# Side-chain swaps in a nanobody against a bacterial methyltransferase

The target is a bacterial methyltransferase, or possibly one domain of it. The site combines a helix and loop near its N-terminus with strands and loops from further along the chain, offering both hydrophobic surface and hydrogen-bond partners.

Target sequence: MTDRSNGYEAIADRYVAARSAIGSDVVRDWAATLPAGAAIVDIGCGSGWPVATTLTAAGHRVAGIDPSPTLLAAFRRALPHADAACEAVEDSRFFDRRFDAAVAIGLLFLLPETAQATLIARVGQVLKPGGRFLFGAPRIACTWRDTLTGRTSRSLGETAYRGLLADAGLHLSANYRDNGGNDYGMAVAGQGGDAYDRTVS

The binder is a 119-residue nanobody (VHH) that starts as: QVQLQESGGGLVQPGGSLRLSCAASGFTIREFIMSWVRQAPGEGREWVSSITGSRGVTYYADSVKGRFTIARDNVKNTLYLLMDSLKSDDTAVYYCARENGFYHRPSSWGQGTQVTVSS

The predicted pose of the binder on its target:
């Protein structure tokens, strides 16, 4: 009845069959910068491949959140020892934990603007000081129709994301691009610096 | 530089067949989701078919299932659409598209090739 998966539950088998390894090099290189054995939450984890499996292969402890029962079942098969929650991010308690890092790849732009802001705020709340957030979205504000679901997706653009991140106590510190032309932002949670010097754009 | 060049369109009678080609350069088609999309006069673009990454799994819109076949030649870096049992409703400009992976958004398009089915 209520589809909290932004249309992905209905086409979950097609998504799993269609997903490629594009972006896994960005995730692997980023994962190498994290503390050994980092606790990472994968927000919108889907089937777990390639993002969560790449992070796990790098030695990190991944917990996955996805509202699609079909995709999360695949996640559990791929990563049977990882914590997993079948729920929308706005309903999640994030395992009642704080994390060294968070990733949201393939999710943010599926959400309406207010839900994107809520997600970013929640990330700020669950990251440890100095924690890192890697997310995928075009750097230029735009809309498009998702070719798998037919639903509208949108990027708010880098300027808007910088502002939302700053409101959540996160500073956008790097950008990456994979060989598929996908953009990634990487933000870092504050270490307790001066409030007047926090990144505000 | 990413480039896509469609060819093979033309005028055909109902029930006829055509083979469309899309020559790709600047990237390896096997690494991406590749799609055919069409646009009839006065209409929005309609997804027709896709072929996925290295595994080559194919998908079709209901309107073309059983009549159209998407294929690729990874050596020639070329995408194909084999169209059989053509109907007047298939009249459109056909575009080859590469998708960006995670966004599920066409990132590059060809110029299109016209297919006209008329009795």

All structures and binding effects here are computed predictions, not experimental findings. Numbering runs sequentially along each chain, with no antibody scheme. Every swap is in the binder, and each step is compared with the parent sequence, meaning the best design so far.

1. E99->Y replaces a CDR3 glutamate that rests against target T147 and hydrogen-bonds to it. This variant is predicted to lose affinity. It cannot be placed reliably on the target, so its contacts are unknown, but a bulky ring may be a poor substitute for that polar contact.

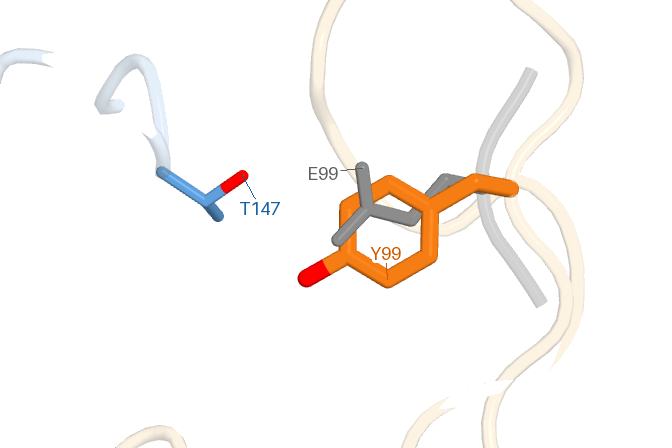
E99->Y beside target T147, with the old side chain in gray, the new one in orange and target residues in blue. The close-ups each come from a single predicted structure, whose polar contacts are dashed; the text follows the consensus of the predictions, so the two can differ.

2. F102->M changes a CDR3 ring that touches target R19, I105, N182 and Y184. The swap improves predicted affinity and enters the parent sequence. Methionine gives up target R19, keeps the others and adds G106, F109 and G136, while its backbone hydrogen-bonds to target N182. A flexible chain probably follows this largely hydrophobic pocket better than a rigid ring.

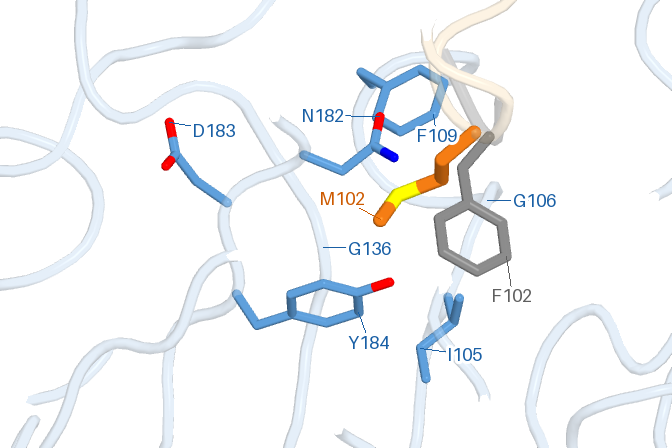
F102->M among target I105, G106, F109, G136, N182 and Y184.

3. Y103->N replaces a CDR3 tyrosine nestled against target F109, A137, P138, W144 and N182. Its side chain hydrogen-bonds to the backbone of target D183, and its own backbone to target W144. Per the model, the swap probably impairs recognition severely. No dependable pose emerges; asparagine is presumably too small and polar to cover the same surface.

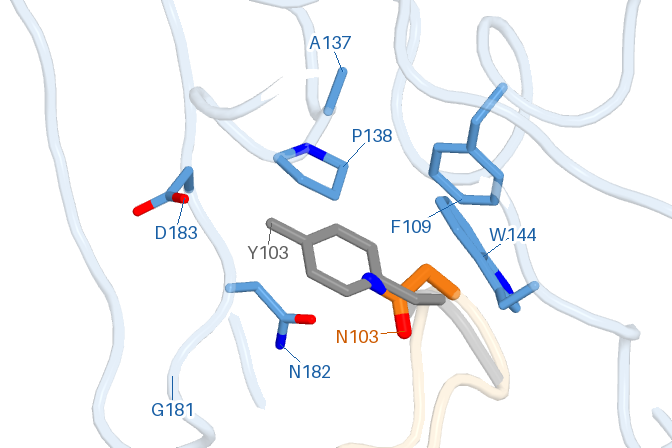
Y103->N with target F109, A137, P138, W144, N182 and D183.

4. I33->V and G101->T come together. Binder I33, in CDR1, touches target A18, while G101, in CDR3, only grazes target R19 and N182. Following these swaps, the binder is expected to bind more tightly, and both carry forward. Valine keeps the target A18 contact, and threonine hydrogen-bonds to target N182. Binder N100 now bonds to that asparagine through its side chain instead of its backbone, and binder W47 leaves target R14. The revised hydrogen bonding may explain the gain, but neither swap is tested alone.

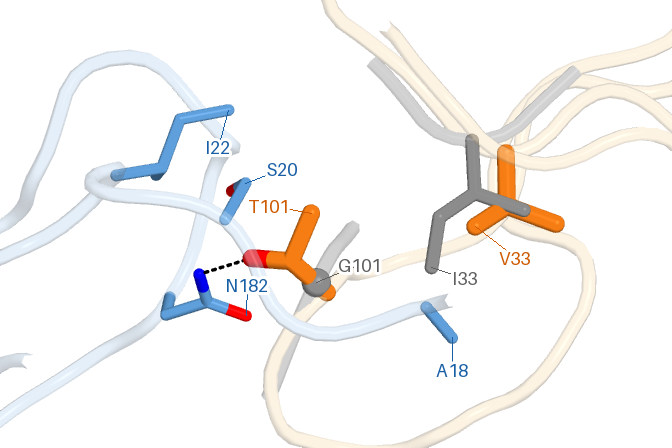
G101->T and I33->V with target A18, S20, I22 and N182.

5. Y103->A removes the ring lying against target F109, A137, P138, W144 and N182. If it is applied, modelled binding goes down. Alanine still reaches target F109 and W144 and keeps its backbone bond to the latter, but the tyrosine's other contacts vanish, as does the bond from binder N100 to the target G180 backbone. A methyl group likely leaves this pocket underfilled.

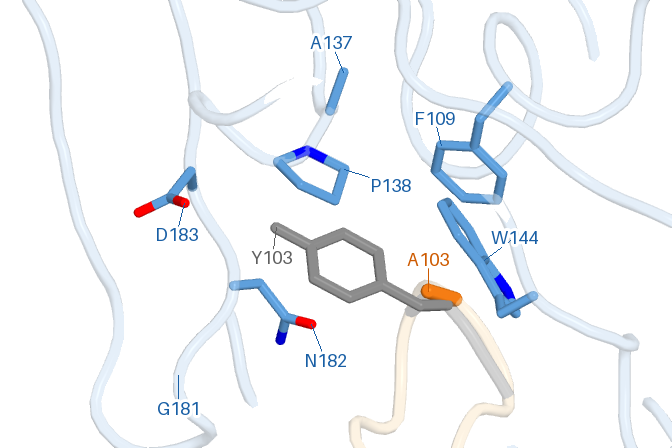
Y103->A with target F109, A137, P138, W144, N182 and D183.

6. T101->P is paired with Y103->A, replacing the threonine bonded to target N182 and the tyrosine beside target P138 and W144. Checked in silico, the pair looks like a downgrade. Proline lies against target I22, G180 and N182, while the losses seen in step 5 recur. Since the alanine is unfavorable alone, it could well account for this result.

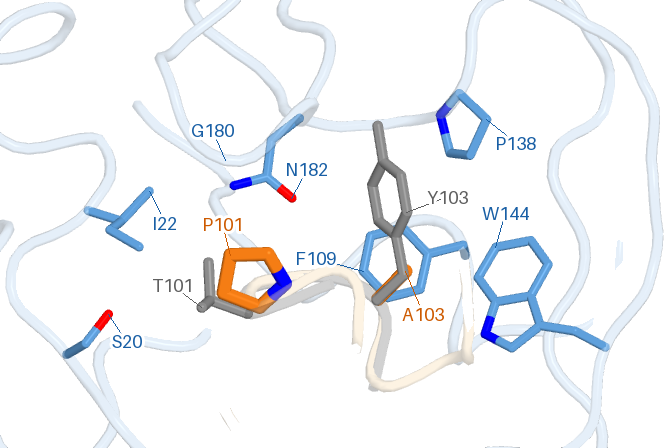
Y103->A and T101->P with target I22, F109, P138, W144, G180 and N182.

7. R98->S shortens an arginine at the base of CDR3 that just brushes target G180. The variant loses affinity in the prediction. Serine makes no lasting contact, binder F32 leaves target I22, and binder M102 leaves target G106 and G136. New contacts elsewhere, with target A17, S20 and T147, apparently do not compensate. The arginine may matter indirectly, by holding the binding loops in position.

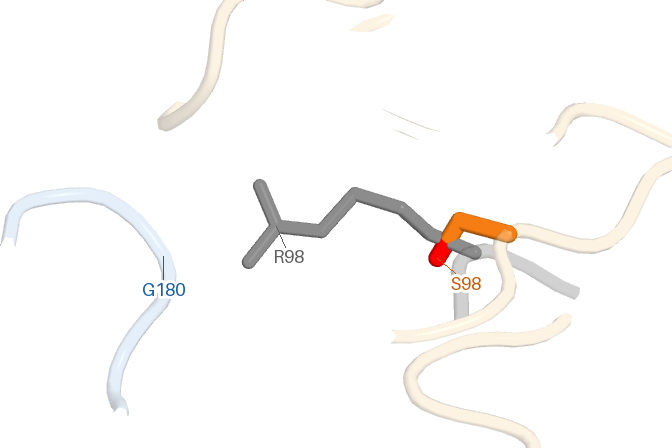
R98->S near target G180.

8. G53->P and T101->P alter a CDR2 glycine with no stable target contact and the threonine bonded to target N182. The pair improves computed affinity, and both join the parent sequence. Binder P53 meets target A18 and S20, while P101 trades the hydrogen bond for packing against target I22, G180 and N182. Added contact and stiffer loops are plausible reasons, though the credit cannot be divided.

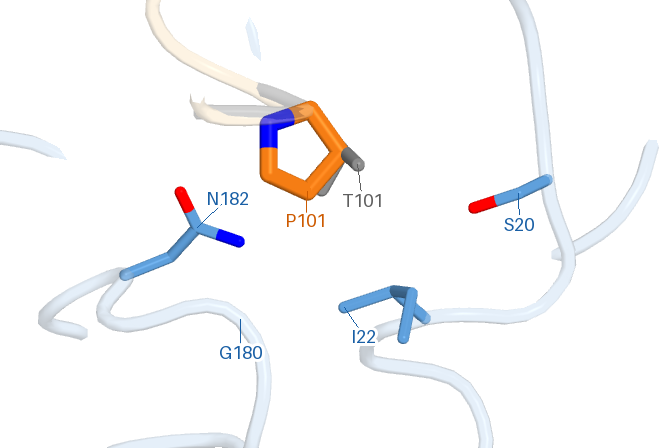
T101->P with target S20, I22, G180 and N182.

9. P106->I changes a CDR3 proline that skims target T147. Per the model, it probably leaves recognition intact, and the parent sequence stays unchanged. Isoleucine makes equally little contact, which suggests a tolerant position at the rim.

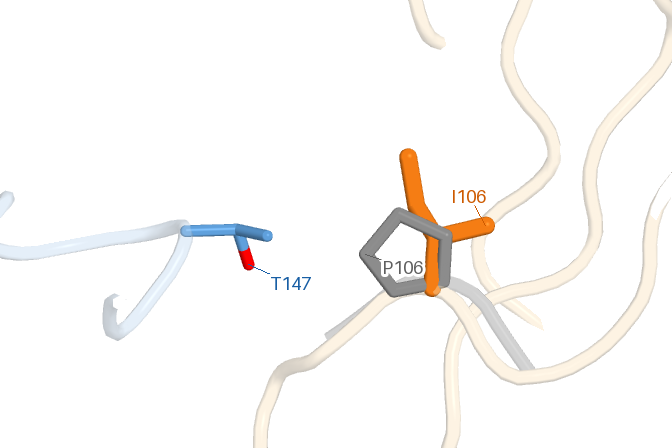
P106->I beside target T147.

10. P101->H and P106->L replace the proline against target I22, G180 and N182 and the one near target T147. Following these swaps, the binder is predicted to bind about as tightly as the parent sequence, and neither is kept. Histidine touches target S20 and I22 and hydrogen-bonds to target N182 and the I22 backbone. Leucine settles on target T147, and binder H104 reaches target Y8. Losses may offset these gains: binder P53 leaves target S20, and binder M102 loses target G106 and its backbone bond to N182.

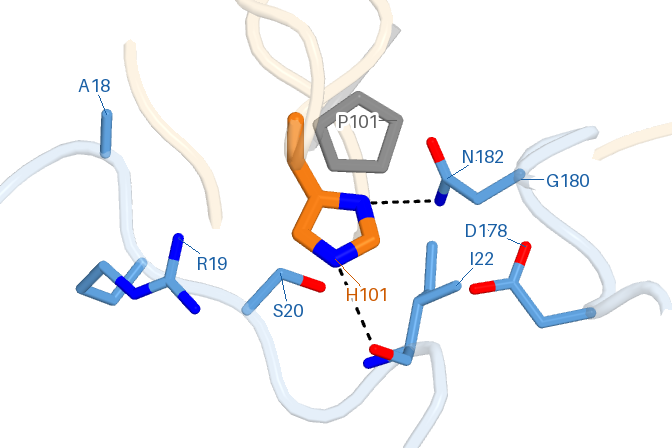
P101->H with target R19, S20, I22, G180 and N182.

11. F32->R and Y103->G remove the CDR1 ring on target I22 and G180 and the CDR3 ring beside target F109 and W144. If both are applied, predicted binding goes down sharply. The model finds no trustworthy arrangement of the complex. Losing the tyrosine is a likely contributor, and a charge next to target I22 may add to the cost.

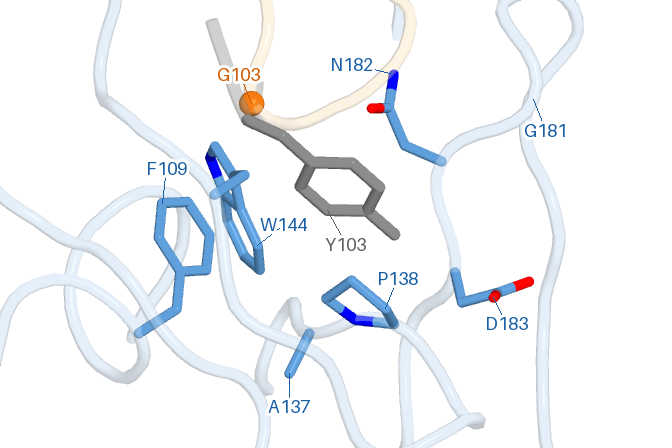
Y103->G with target F109, A137, P138, W144, N182 and D183.

12. F32->S changes only the ring covering target I22 and G180. Checked in silico, it looks like a downgrade. Serine hardly reaches target I22, although binder Y59 gains contact with target L148. A small polar side chain probably leaves the isoleucine poorly covered.

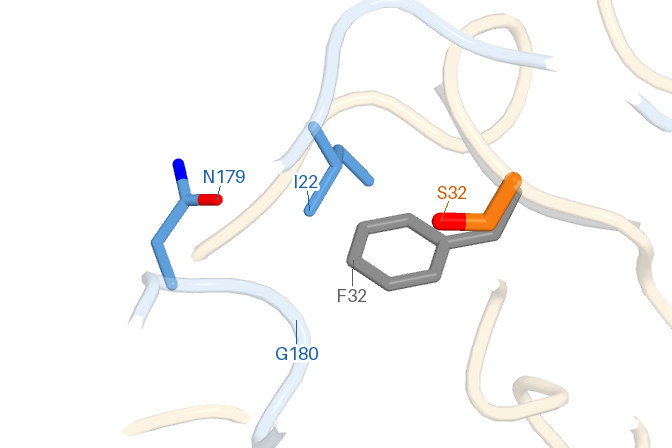
F32->S with target I22, N179 and G180.

13. M102->F and Y103->P change neighbors that fill the pockets around target I105 and Y184, and target P138 and W144, respectively. This variant is predicted to lose a great deal of affinity. Phenylalanine regains target R19 but misses G106 and G136, the new proline retains only target F109 and W144, and binder P101 leaves target G180. Reversing step 2 while removing the tyrosine probably compromises both pockets.

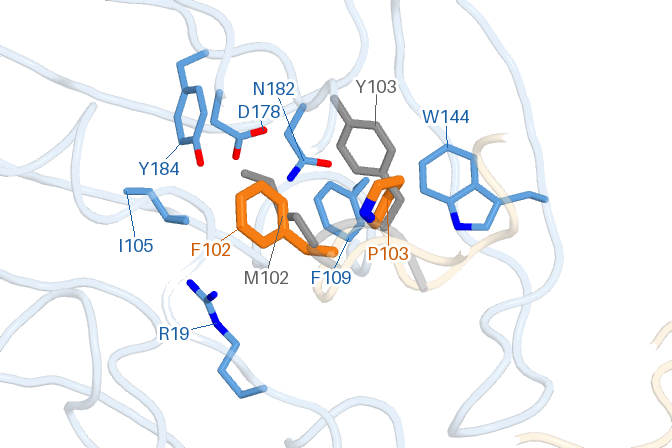
M102->F and Y103->P with target R19, I105, F109, W144, N182 and Y184.

14. F32->M and Y59->M replace the ring on target I22 and G180 and a CDR2 tyrosine on target R14. The pair weakens modelled affinity. Binder M32 keeps target I22 but not G180, M59 still touches target R14, and binder N100 gains a bond to the target G181 backbone. Flat rings may suit these surfaces better, though either swap could be responsible.

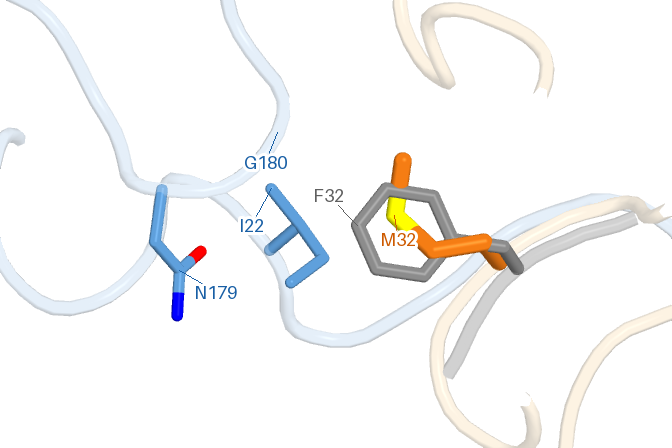
F32->M with target I22, N179 and G180.

15. P53->V and P101->K replace the proline on target A18 and S20 and the one on target I22, G180 and N182. Per the model, they probably impair recognition. Binder V53 and S54 form backbone-to-backbone bonds with target A17, and lysine bonds to the target I22 backbone but sits close to target R19. Repulsion between the positive charges and lost proline packing may outweigh the new bonds.

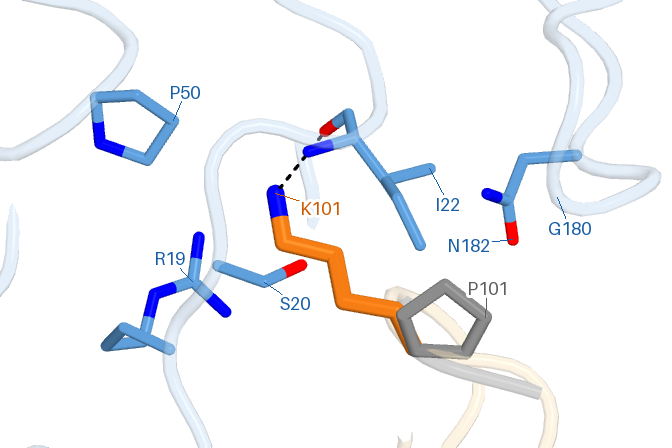
P101->K with target R19, S20, I22, G180 and N182.

16. Y103->G and H104->F remove the tyrosine beside target F109 and W144, plus a CDR3 histidine that touches target L148 and bonds through its backbone to target T147. Following these swaps, the binder is expected to bind far less tightly. Glycine keeps only the backbone bond to target W144, a residue the phenylalanine merely grazes. Binder N100 and P101 also lose contacts around target G180, suggesting that much of CDR3 is unseated. The histidine's own share is unknown.

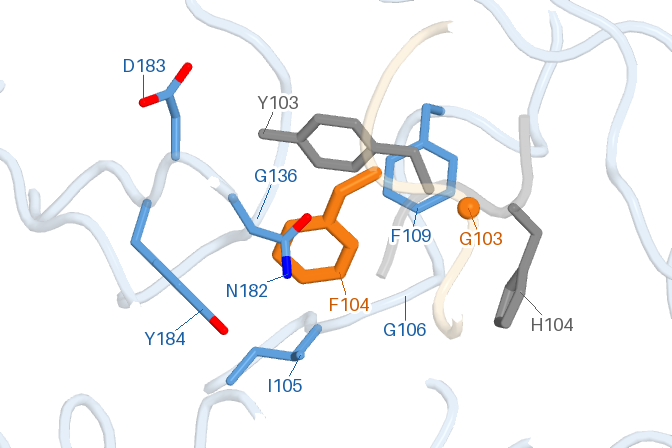
H104->F and Y103->G, with the old binder laid onto the new pose, near target I105, F109, N182 and Y184.

17. R105->P replaces a CDR3 arginine lying against target W144. If it is applied, computed binding drops steeply. Proline still touches that tryptophan, so the contacts alone do not explain the result. It may distort the loop backbone, and it cannot offer the cation-pi interaction that arginine can make with an indole ring.

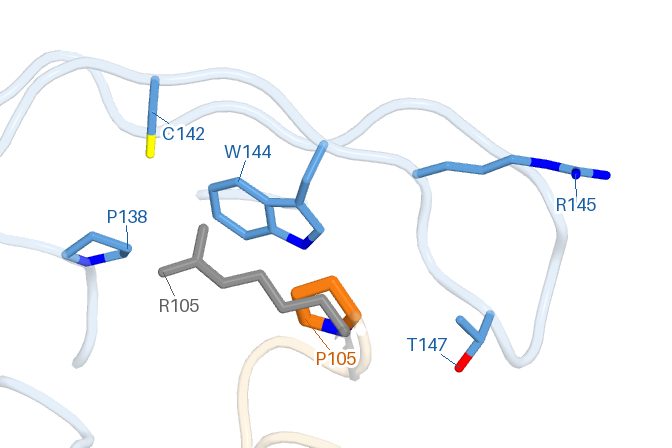
R105->P with target P138, C142, W144, R145 and T147.

The best design overall is the one from step 8, which is predicted to bind far better than the start. It carries I33->V, G53->P, G101->P (by way of threonine) and F102->M.

Final sequence: QVQLQESGGGLVQPGGSLRLSCAASGFTIREFVMSWVRQAPGEGREWVSSITPSRGVTYYADSVKGRFTIARDNVKNTLYLLMDSLKSDDTAVYYCARENPMYHRPSSWGQGTQVTVSS

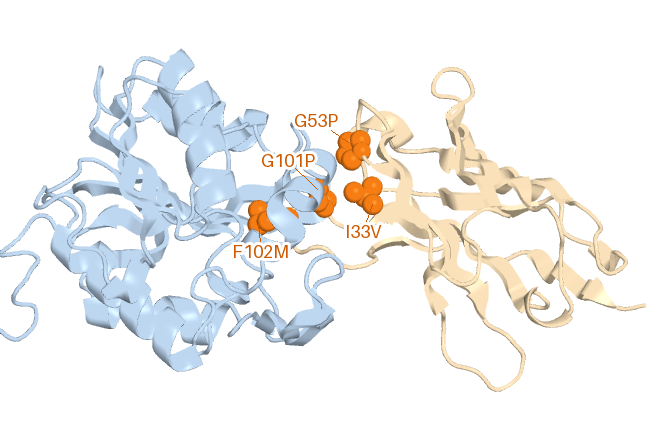
The whole final complex, with the target in pale blue, the binder in pale orange and side chains that differ from the start as orange spheres.

For this target, the predictions favor an interface carried by CDR3. They prefer a flexible hydrophobic methionine at binder position 102, reaching target G106 and G136, and tyrosine at 103, combining broad packing with a bond to the target D183 backbone. Every variant lacking that tyrosine fares worse. They also favor keeping binder E99 against target T147, binder R105 against target W144, and binder R98 despite its slight contact. The backbone of binder H104 pairs with target T147, though its side-chain needs are not isolated.

Around that core, the favored design has an aromatic ring at binder position 32 over target I22, valine at 33, and prolines at 53 and 101. Histidine at 101 appears tolerable alongside leucine at 106, a position that also accepts isoleucine. The predictions argue against shrinking binder residue 103, serine at 32 or 98, tyrosine at 99, proline at 105 and, more tentatively, a positive charge at 101 next to target R19.